Minibinder swaps against a bacterial winged helix-turn-helix transcriptional regulator

The starting design was a 67-residue minibinder whose two helices lay against a mostly helical surface of the target, a bacterial winged helix-turn-helix transcriptional regulator.

Target sequence: MLARTLSAIGEPHRLRMLEALREGPQSVATLSAVAGIAQPQTSKHLRVLRDAGLVGVTPDGQRRLYALCAEPLRELDEWLERYRTVLEANYARLEALLARDDDDRNASPTPQKKERTRDLQADSRTRR

Starting design: GEEEERREIRELAERARELQRELRRIEREAPGMSESDFFFLKVEVMLAMEATNPRVVGVLERVAARQ

Co-folded model of the target and the binder:
């Protein structure tokens, strides 16, 4: 369930659609324009989002408006926090290895200690 | 070798620290953003943390197997 929900959110076209839906309910035509893809593709993406519980649909005259569903976002956040705990536990174990290695090895290596990475500022370009 | 593995551990630890710092920054800024904006920014960092996790686990398992 978590992987499916994260996959539904992580796809670039679906992410753009969800960002547009933060402004309020939107039609398929508007979401197609925002995502830059044809209406049949937009409808397929909306079905993926709907199946994941992230959007709902209501009629508005002759058309349908899609809206962001806040309830699954709150439930998903609770799942994300539990998963974050697992990830951070692994990171803490990694830190422990690094601390032991520093104690065992050497007092004065090259001065590359704790180089802050510039990758954070380039994250918009990360592959995959 | 063991030198290459130590370098990998340092690189992964630095990446993990980056991602954790970014997540804490998003949490600090949360009062100034909508619930949706906060959620989607958080998910983006969480996906990067998940993508990093297999390499971290791999290193942890290799080290544990030597003990």
């Amino acid at each position: 369930m978590l992987a499916r929900t994260l996959s539904a959110i992580g796809e670039p076209h679906r992410l753009r659609m969800l960002e547009a839906l933060r402004e309020g309910p939107q039609s398929v035509a508007t979401l197609s324009a925002v995502a830059g893809i044809a209406q049949p593709q937009t409808s397929k993406h909306l079905r993926v989002l709907r199946d994941a519980g992230l959007v709902g649909v209501t009629p508005d005259g002759q058309r349908r408006l899609y809206a962001l569903c806040a309830e699954p976002l709150r439930e998903l956040d609770e799942w994300l926090e539990r998963y974050r705990t697992v990830l951070e536990a692994n990171y803490a174990r990694l830190e422990a290895l690094l601390a032991r290695d520093d104690d065992d090895r050497n007092a004065s290596p090259t001065p590359q200690k704790k180089e802050r990475t510039r990758d954070l500022q380039a994250d918009s370009r990360t592959r995959r | 070798g063991e030198e290459e593995e130590r370098r990998e551990i340092r690189e992964l630890a630095e990446r993990a620290r980056e991602l954790q710092r970014e997540l804490r920054r998003i949490e600090r800024e949360a009062p100034g953003m909508s619930e949706s904006d906060f959620f989607f920014l958080k998910v983006e960092v969480m996906l990067a943390m998940e993508a990093t996790n297999p390499r971290v686990v791999g290193v942890l398992e290799r080290v544990a197997a030597r003990q």

The binder's first helix ran along the target from R105 back to R84, mixing salt bridges with nonpolar packing. Its second helix began near target R22, crossed target L73 through L80, and continued past target Y91 to L97. Every structure here, and every gain, loss or tie, was estimated by computation and not measured. Each candidate was made by swapping binder residues in the parent sequence, meaning the best design up to that point.

1. The read on R21E, E22A and E35Q was probably no real difference in predicted affinity. Positions 21 and 22, on the first helix, made no lasting contact before or after. Q35, on the second, gained packing and a hydrogen bond with target R74, but to no evident benefit, so the starting design remained the parent sequence.

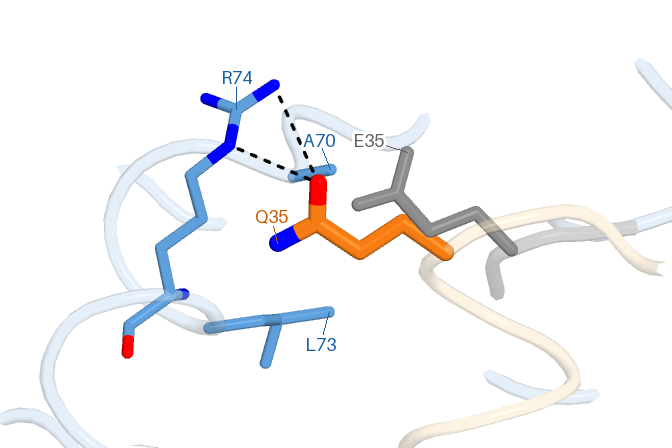
E35Q beside target A70, L73 and R74, with the old side chain gray, the new one orange and target residues blue. The close-ups each come from a single predicted structure, whose polar contacts are dashed; the text follows the consensus of the predictions, so the two can differ.

2. Binding after R17M, E18R and E27Q was predicted to be weaker. The neutral replacements removed the salt bridges from R17 to target E95 and from E27 to target R84, while position 18 stayed off the interface. Losing those first-helix charge pairs was the likely cost, and the swaps were dropped.

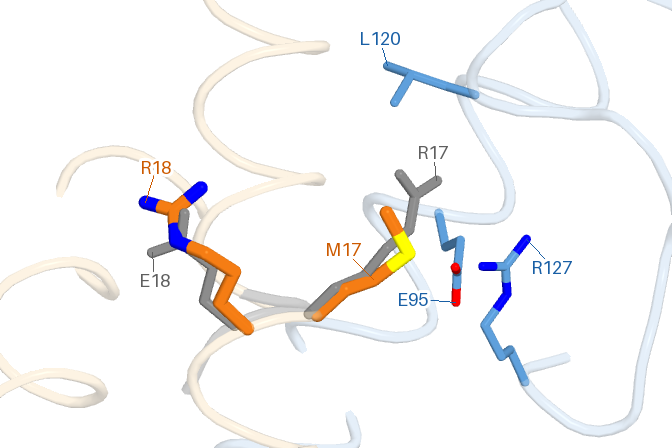
R17M and E18R with target E95, L120 and R127, the old binder overlaid on the new pose.

3. In summary, E18F, L23I and D37A were a neutral change in the prediction. F18 found no stable partner, and I23 rested against target R84 as leucine had. A37 gave up the salt bridge to target R22, which suggested that this pair was dispensable. The parent sequence stayed.

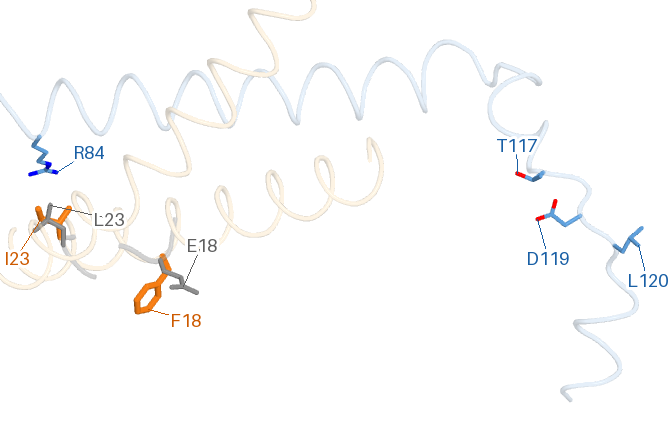
L23I and E18F with target R84, T117, D119 and L120.

4. If tested, the candidate with E22K, L23I and V43N was expected to come out far behind the parent sequence. It could not be placed reliably on the target and was discarded. I23 had been tolerated in candidate 3 and position 22 lay outside the interface, so suspicion fell on V43N, which put a polar amide near the nonpolar target L80.

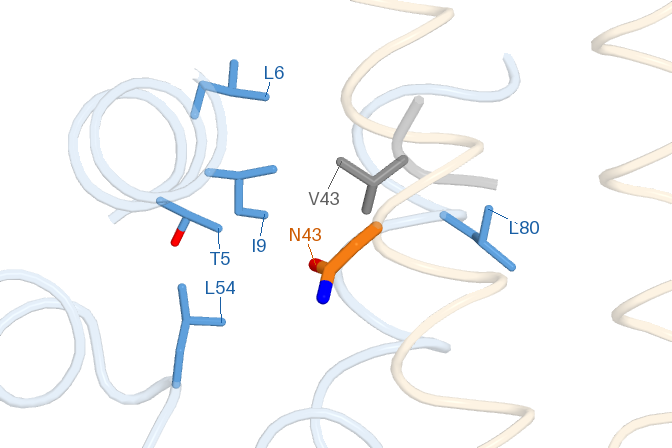
V43N with target T5, L6, I9, L54 and L80.

5. Between the parent sequence and the A16Y, R21Y, K42Y variant, the better predicted binder was the parent, by far. Y42 leaned on target L80 but lost lysine's salt bridges to target D77 and E81. Y16 still met target Y91, and Y21 had no regular partner. The binder shifted, and R10 lost its hold on target L98 and D102. Either the missing charge or the bulk at 16 could have been responsible.

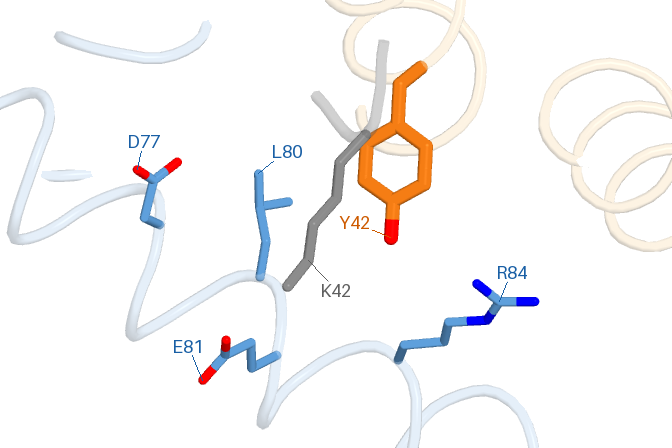
K42Y with target D77, L80, E81 and R84.

6. Modeling suggested that Q20Y, K42I and E50F greatly loosened binding relative to the parent sequence, which was retained. No trustworthy arrangement emerged. The original side chains had hydrogen-bonded to target E88 (Q20) and Y83 (E50) and paired with target D77 and E81 (K42), so removing that much polar chemistry together may have been the problem.

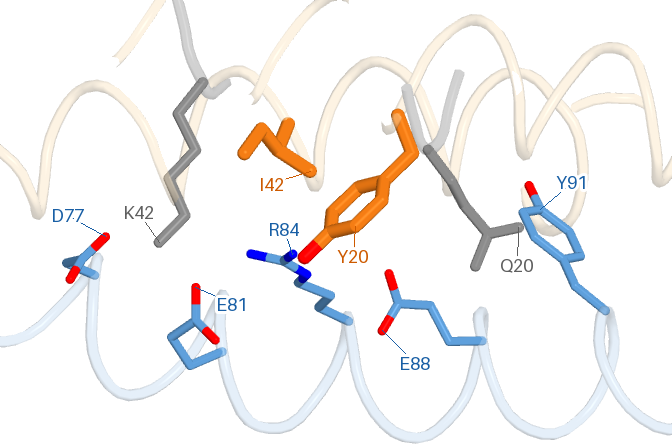
Q20Y and K42I, overlaid on the earlier pose, with target D77, E81, E88 and Y91.

7. For A13E, E22A and S36Y, the computed verdict was probably no real change in affinity, and none was kept. E13 extended its packing from target L94 to E95 and L98, but placed acid beside acid. Y36 settled against target L18, R22 and L68, while binder F40 lost touch with that arginine. The gains and costs may have canceled.

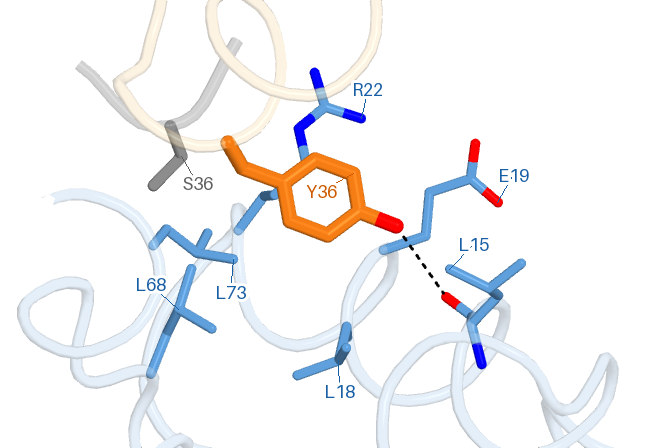
S36Y with target L18, R22, L68 and their neighbors.

8. Predicted binding after A16F, R17Y and E22I was much weaker, and the parent sequence stood. The complex was too uncertain to read contacts from. Plausibly, a phenyl ring crowded the spot where A16 had fitted against target Y91, and tyrosine could not replace the salt bridge from R17 to target E95.

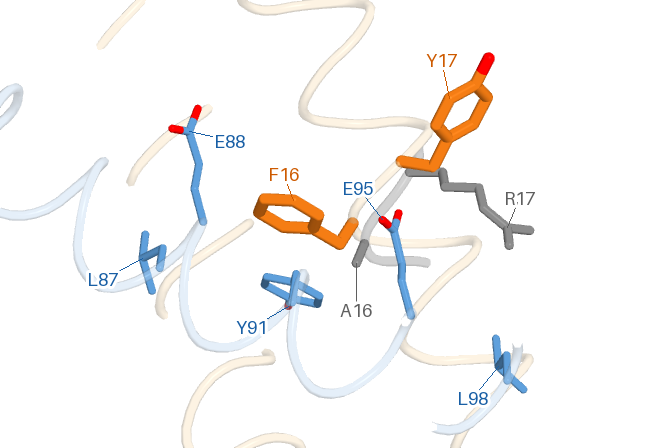
A16F and R17Y with target L87, E88, Y91 and E95.

9. R6Y, I9V and E14Y added up to a neutral change by computation and were not adopted. Y6 traded arginine's salt bridge with target D101 for a hydrogen bond to target D102, which binder R10 stopped pairing with. V9 nestled among target L94, L97 and L98, and Y14 stayed clear. This end of the helix seemed tolerant when its nonpolar packing survived.

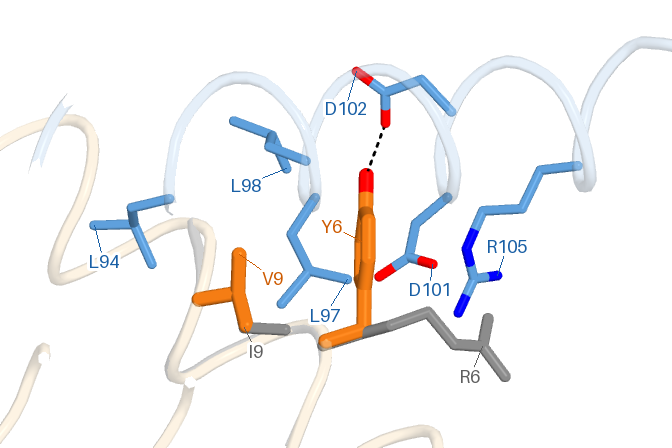
R6Y and I9V with target L94, L98, D101 and D102, the old binder overlaid on the new pose.

10. In a test, Q20R, E27R and K42R would be expected to trail the parent sequence by a wide margin, so the parent stayed. R42 preserved the bridges to target D77 and E81, and R20 exchanged a hydrogen bond with target E88 for a bridge to E95. R27, however, faced target R84 with a like charge where there had been a salt bridge, a likely penalty. Binder R10 also lost target D102.

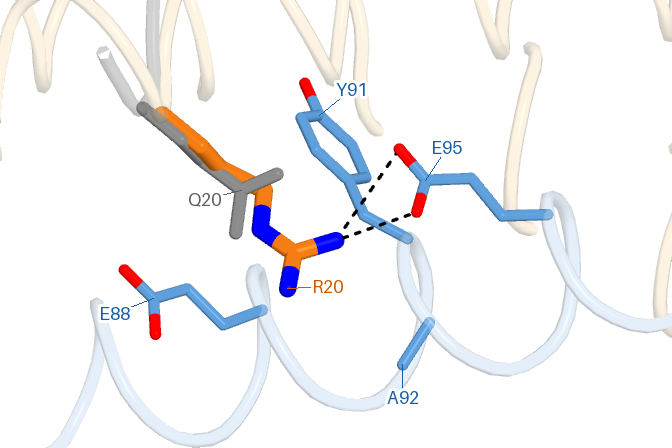
Q20R with target E88, Y91, A92 and E95.

11. Of the parent sequence and the A16K, E22L, Q67E variant, the prediction strongly preferred the parent. The variant had no dependable binding position. Residue 22 had been away from the interface and the terminal Q67 had only grazed target R100, leaving a long, charged lysine in alanine's place against target Y91 as the likeliest cause.

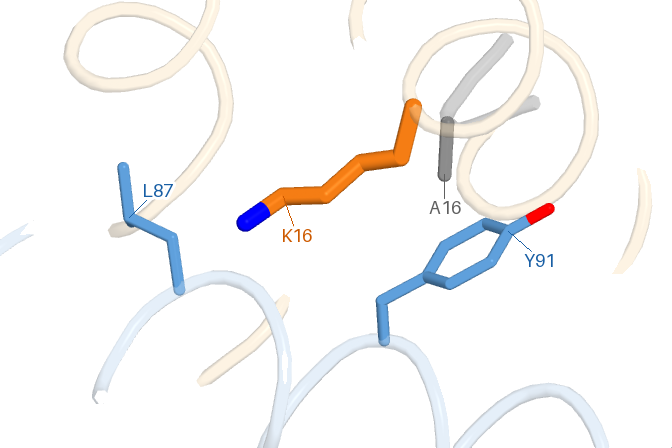
A16K with target L87 and Y91.

12. The modeled complex suggested that R10K, A16Y and E35L loosened binding, and they were set aside. Y16 hydrogen-bonded to the backbone of target E88, and L35 reached target L18, E19 and L73. But the binder moved: A13 left target L94, D37 lost its bridge to target R22, and K10 lacked the one to target D102. The new contacts apparently did not repay the disruption.

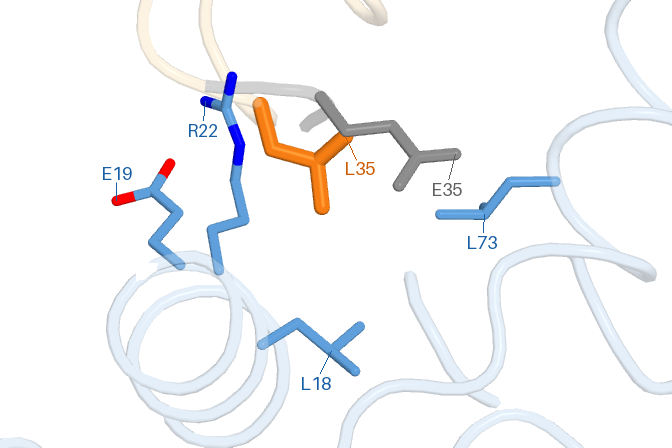
E35L with target L18, E19, R22 and L73, the old binder overlaid on the new pose.

13. The read on Q20K, N53W and Q67D was a probable large loss of predicted affinity, leaving the parent sequence in place. No convincing complex formed in the model. N53 had lain against target L87 and hydrogen-bonded to N90, a site where tryptophan may have been too large. Replacing Q20, the partner of target E88, could also have contributed.

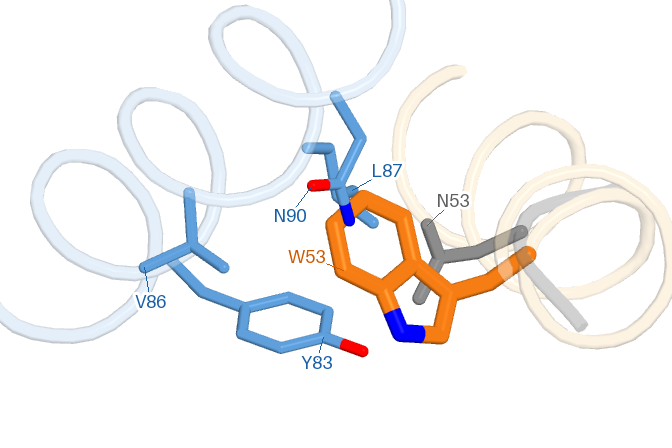
N53W, overlaid on the earlier pose, with target Y83, V86, L87 and N90.

14. Binding after I9E, R10L and V57I was computed to be far weaker, and the candidate was dropped. Its placement was unresolved. I9E introduced a charge where isoleucine had covered target L94 and L98, and R10L removed the partner of target D102. Both looked more damaging than the conservative swap at 57, which had only brushed target N90.

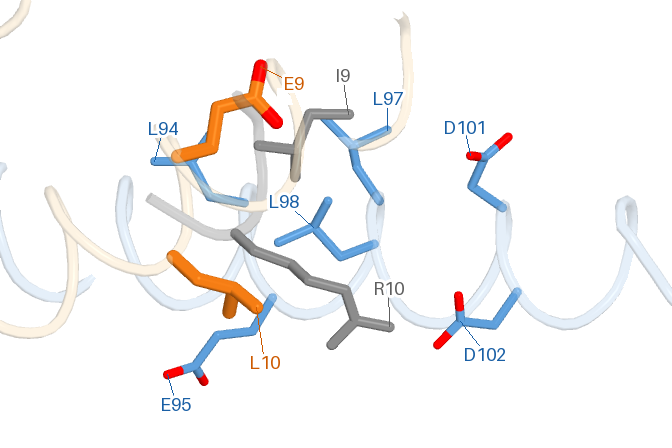
I9E and R10L with target L94, L97, L98 and D102.

15. Taken together, R15F, E22P and K42P were a major predicted setback and went no further. The model gave no reliable view of the contacts. Proline lacks the backbone amide hydrogen that a helix needs, so one in each helix probably damaged the fold, besides removing the charge that K42 had offered target D77 and E81.

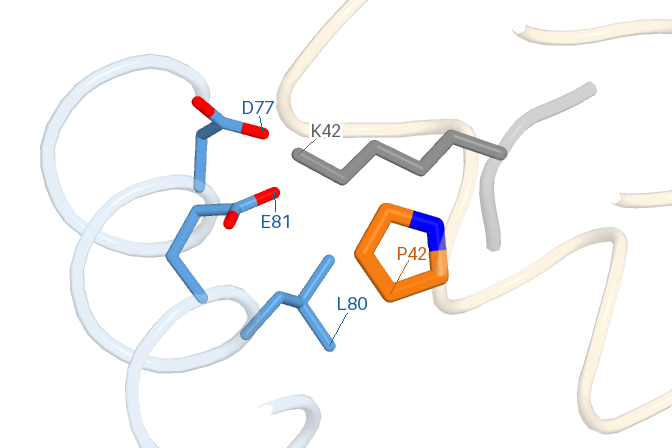
K42P, overlaid on the earlier pose, with target D77, L80 and E81.

16. If tested, Q20E, L23A and F40Y were expected to finish behind the parent sequence, which was kept. E20 set a negative charge beside target E88 in place of a hydrogen bond, and A23 no longer reached target R84. The ring at 40 moved from target L18 and R22 to P12 and L15, and binder R10 lost its contacts. Added packing by binder V43 and M46 apparently fell short of compensating.

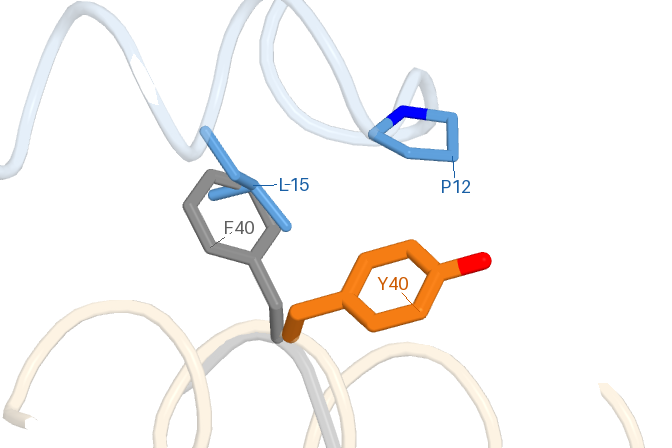
F40Y with target P12 and L15, the old binder overlaid on the new pose.

17. Between the parent sequence and the F39Y, K42R, E50I variant, the better predicted binder was the variant, by far, and it became the new parent. Y39 lay against target L73, R74 and D77, leaving target I9, L76 and L80. R42 kept both salt bridges and added packing against target D77. I50 gave up target Y83 for nonpolar contact with L87. Binder S36 also gained target A70, and F40 gained target E19 and L73. The second helix seemed better seated, though no single swap could be credited.

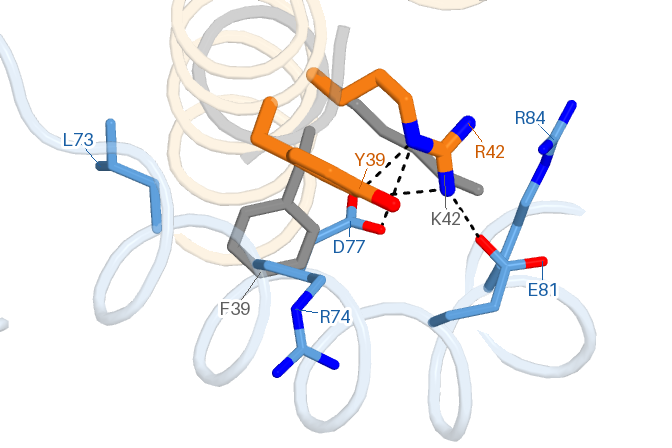
F39Y and K42R with target L73, R74, D77 and E81, the old binder overlaid on the new pose.

18. The modeled complex suggested that R10V, E35M and L41A left binding about level with the new parent sequence, which was retained. All three positions largely withdrew: 10 from target L98, D101 and D102, 35 from target A70, and 41 from target R22. New salt bridges from R6 to target D102 and from E44 to target R22 may have made up the difference.

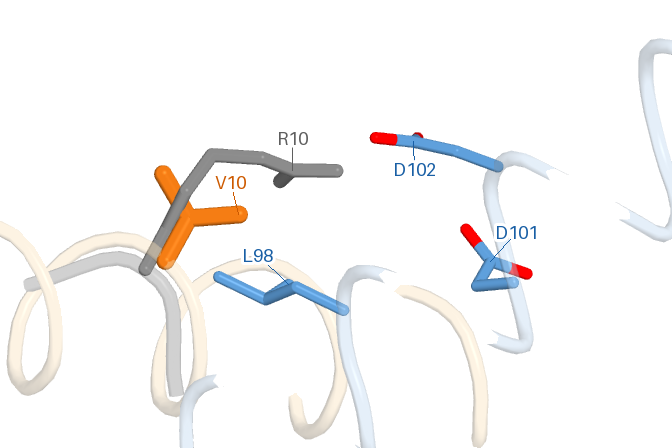
R10V with target L98, D101 and D102.

19. For D37E, E44I and T52L, the computed verdict was a probable gain in affinity, and all three were carried forward. E37 maintained the salt bridge to target R22. I44 only skimmed target L15, but the swap removed an acid from beside target E19. L52 packed against target Y91, which threonine had hardly reached. Less repulsion and better cover of the ring were both plausible contributors.

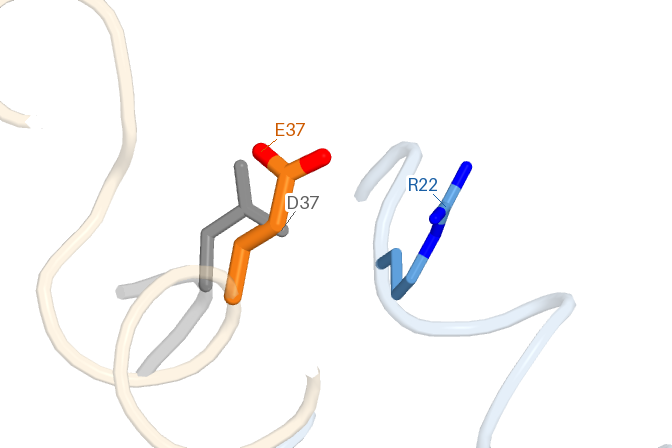
D37E with target R22.

The best design overall was candidate 19, which carried D37E, F39Y, K42R, E44I, E50I and T52L. It had a confidently modeled interface and was predicted to bind far better than the starting design.

Final sequence: GEEEERREIRELAERARELQRELRRIEREAPGMSESEFYFLRVIVMLAMIALNPRVVGVLERVAARQ

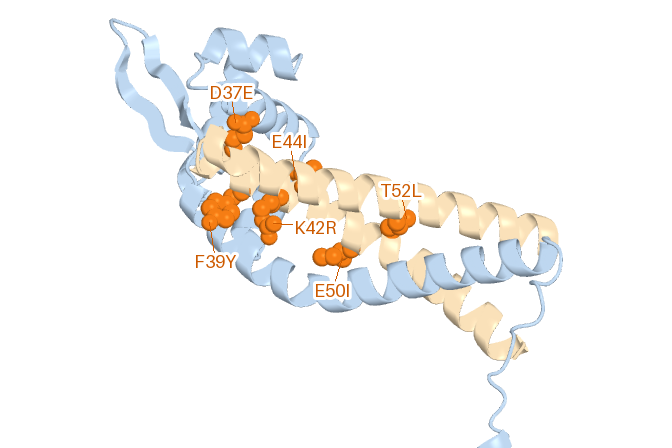
The final complex, with the target pale blue, the binder pale orange and side chains that differed from the start as orange spheres.

The predictions favored a nonpolar strip bordered by matched charges. On the first helix, that meant an aliphatic residue at 9 for target L94, L97 and L98, and a small alanine at 16 against target Y91. On the second, it meant aromatics at 39 and 40 around target L73, and nonpolar side chains at 43, 46 and 47 for target L80, at 49, 50 and 52 for target L87 and Y91, and at 56, 60 and 63 for target L94 and L97. The preferred polar residues were a positive charge at 42 for target D77 and E81, R17 for target E95, E27 for target R84, and the amides Q20 and N53.

The predictions disfavored candidates with bulk at 16, polar residues at 9 or 43, an uncharged residue at 42, new like-charge pairs at 20 or 27, or proline within a helix. Because swaps always came in groups, each of these preferences was an inference. Extra contacts alone were no guarantee: both predicted gains kept the central salt bridges while adjusting how the second helix packed.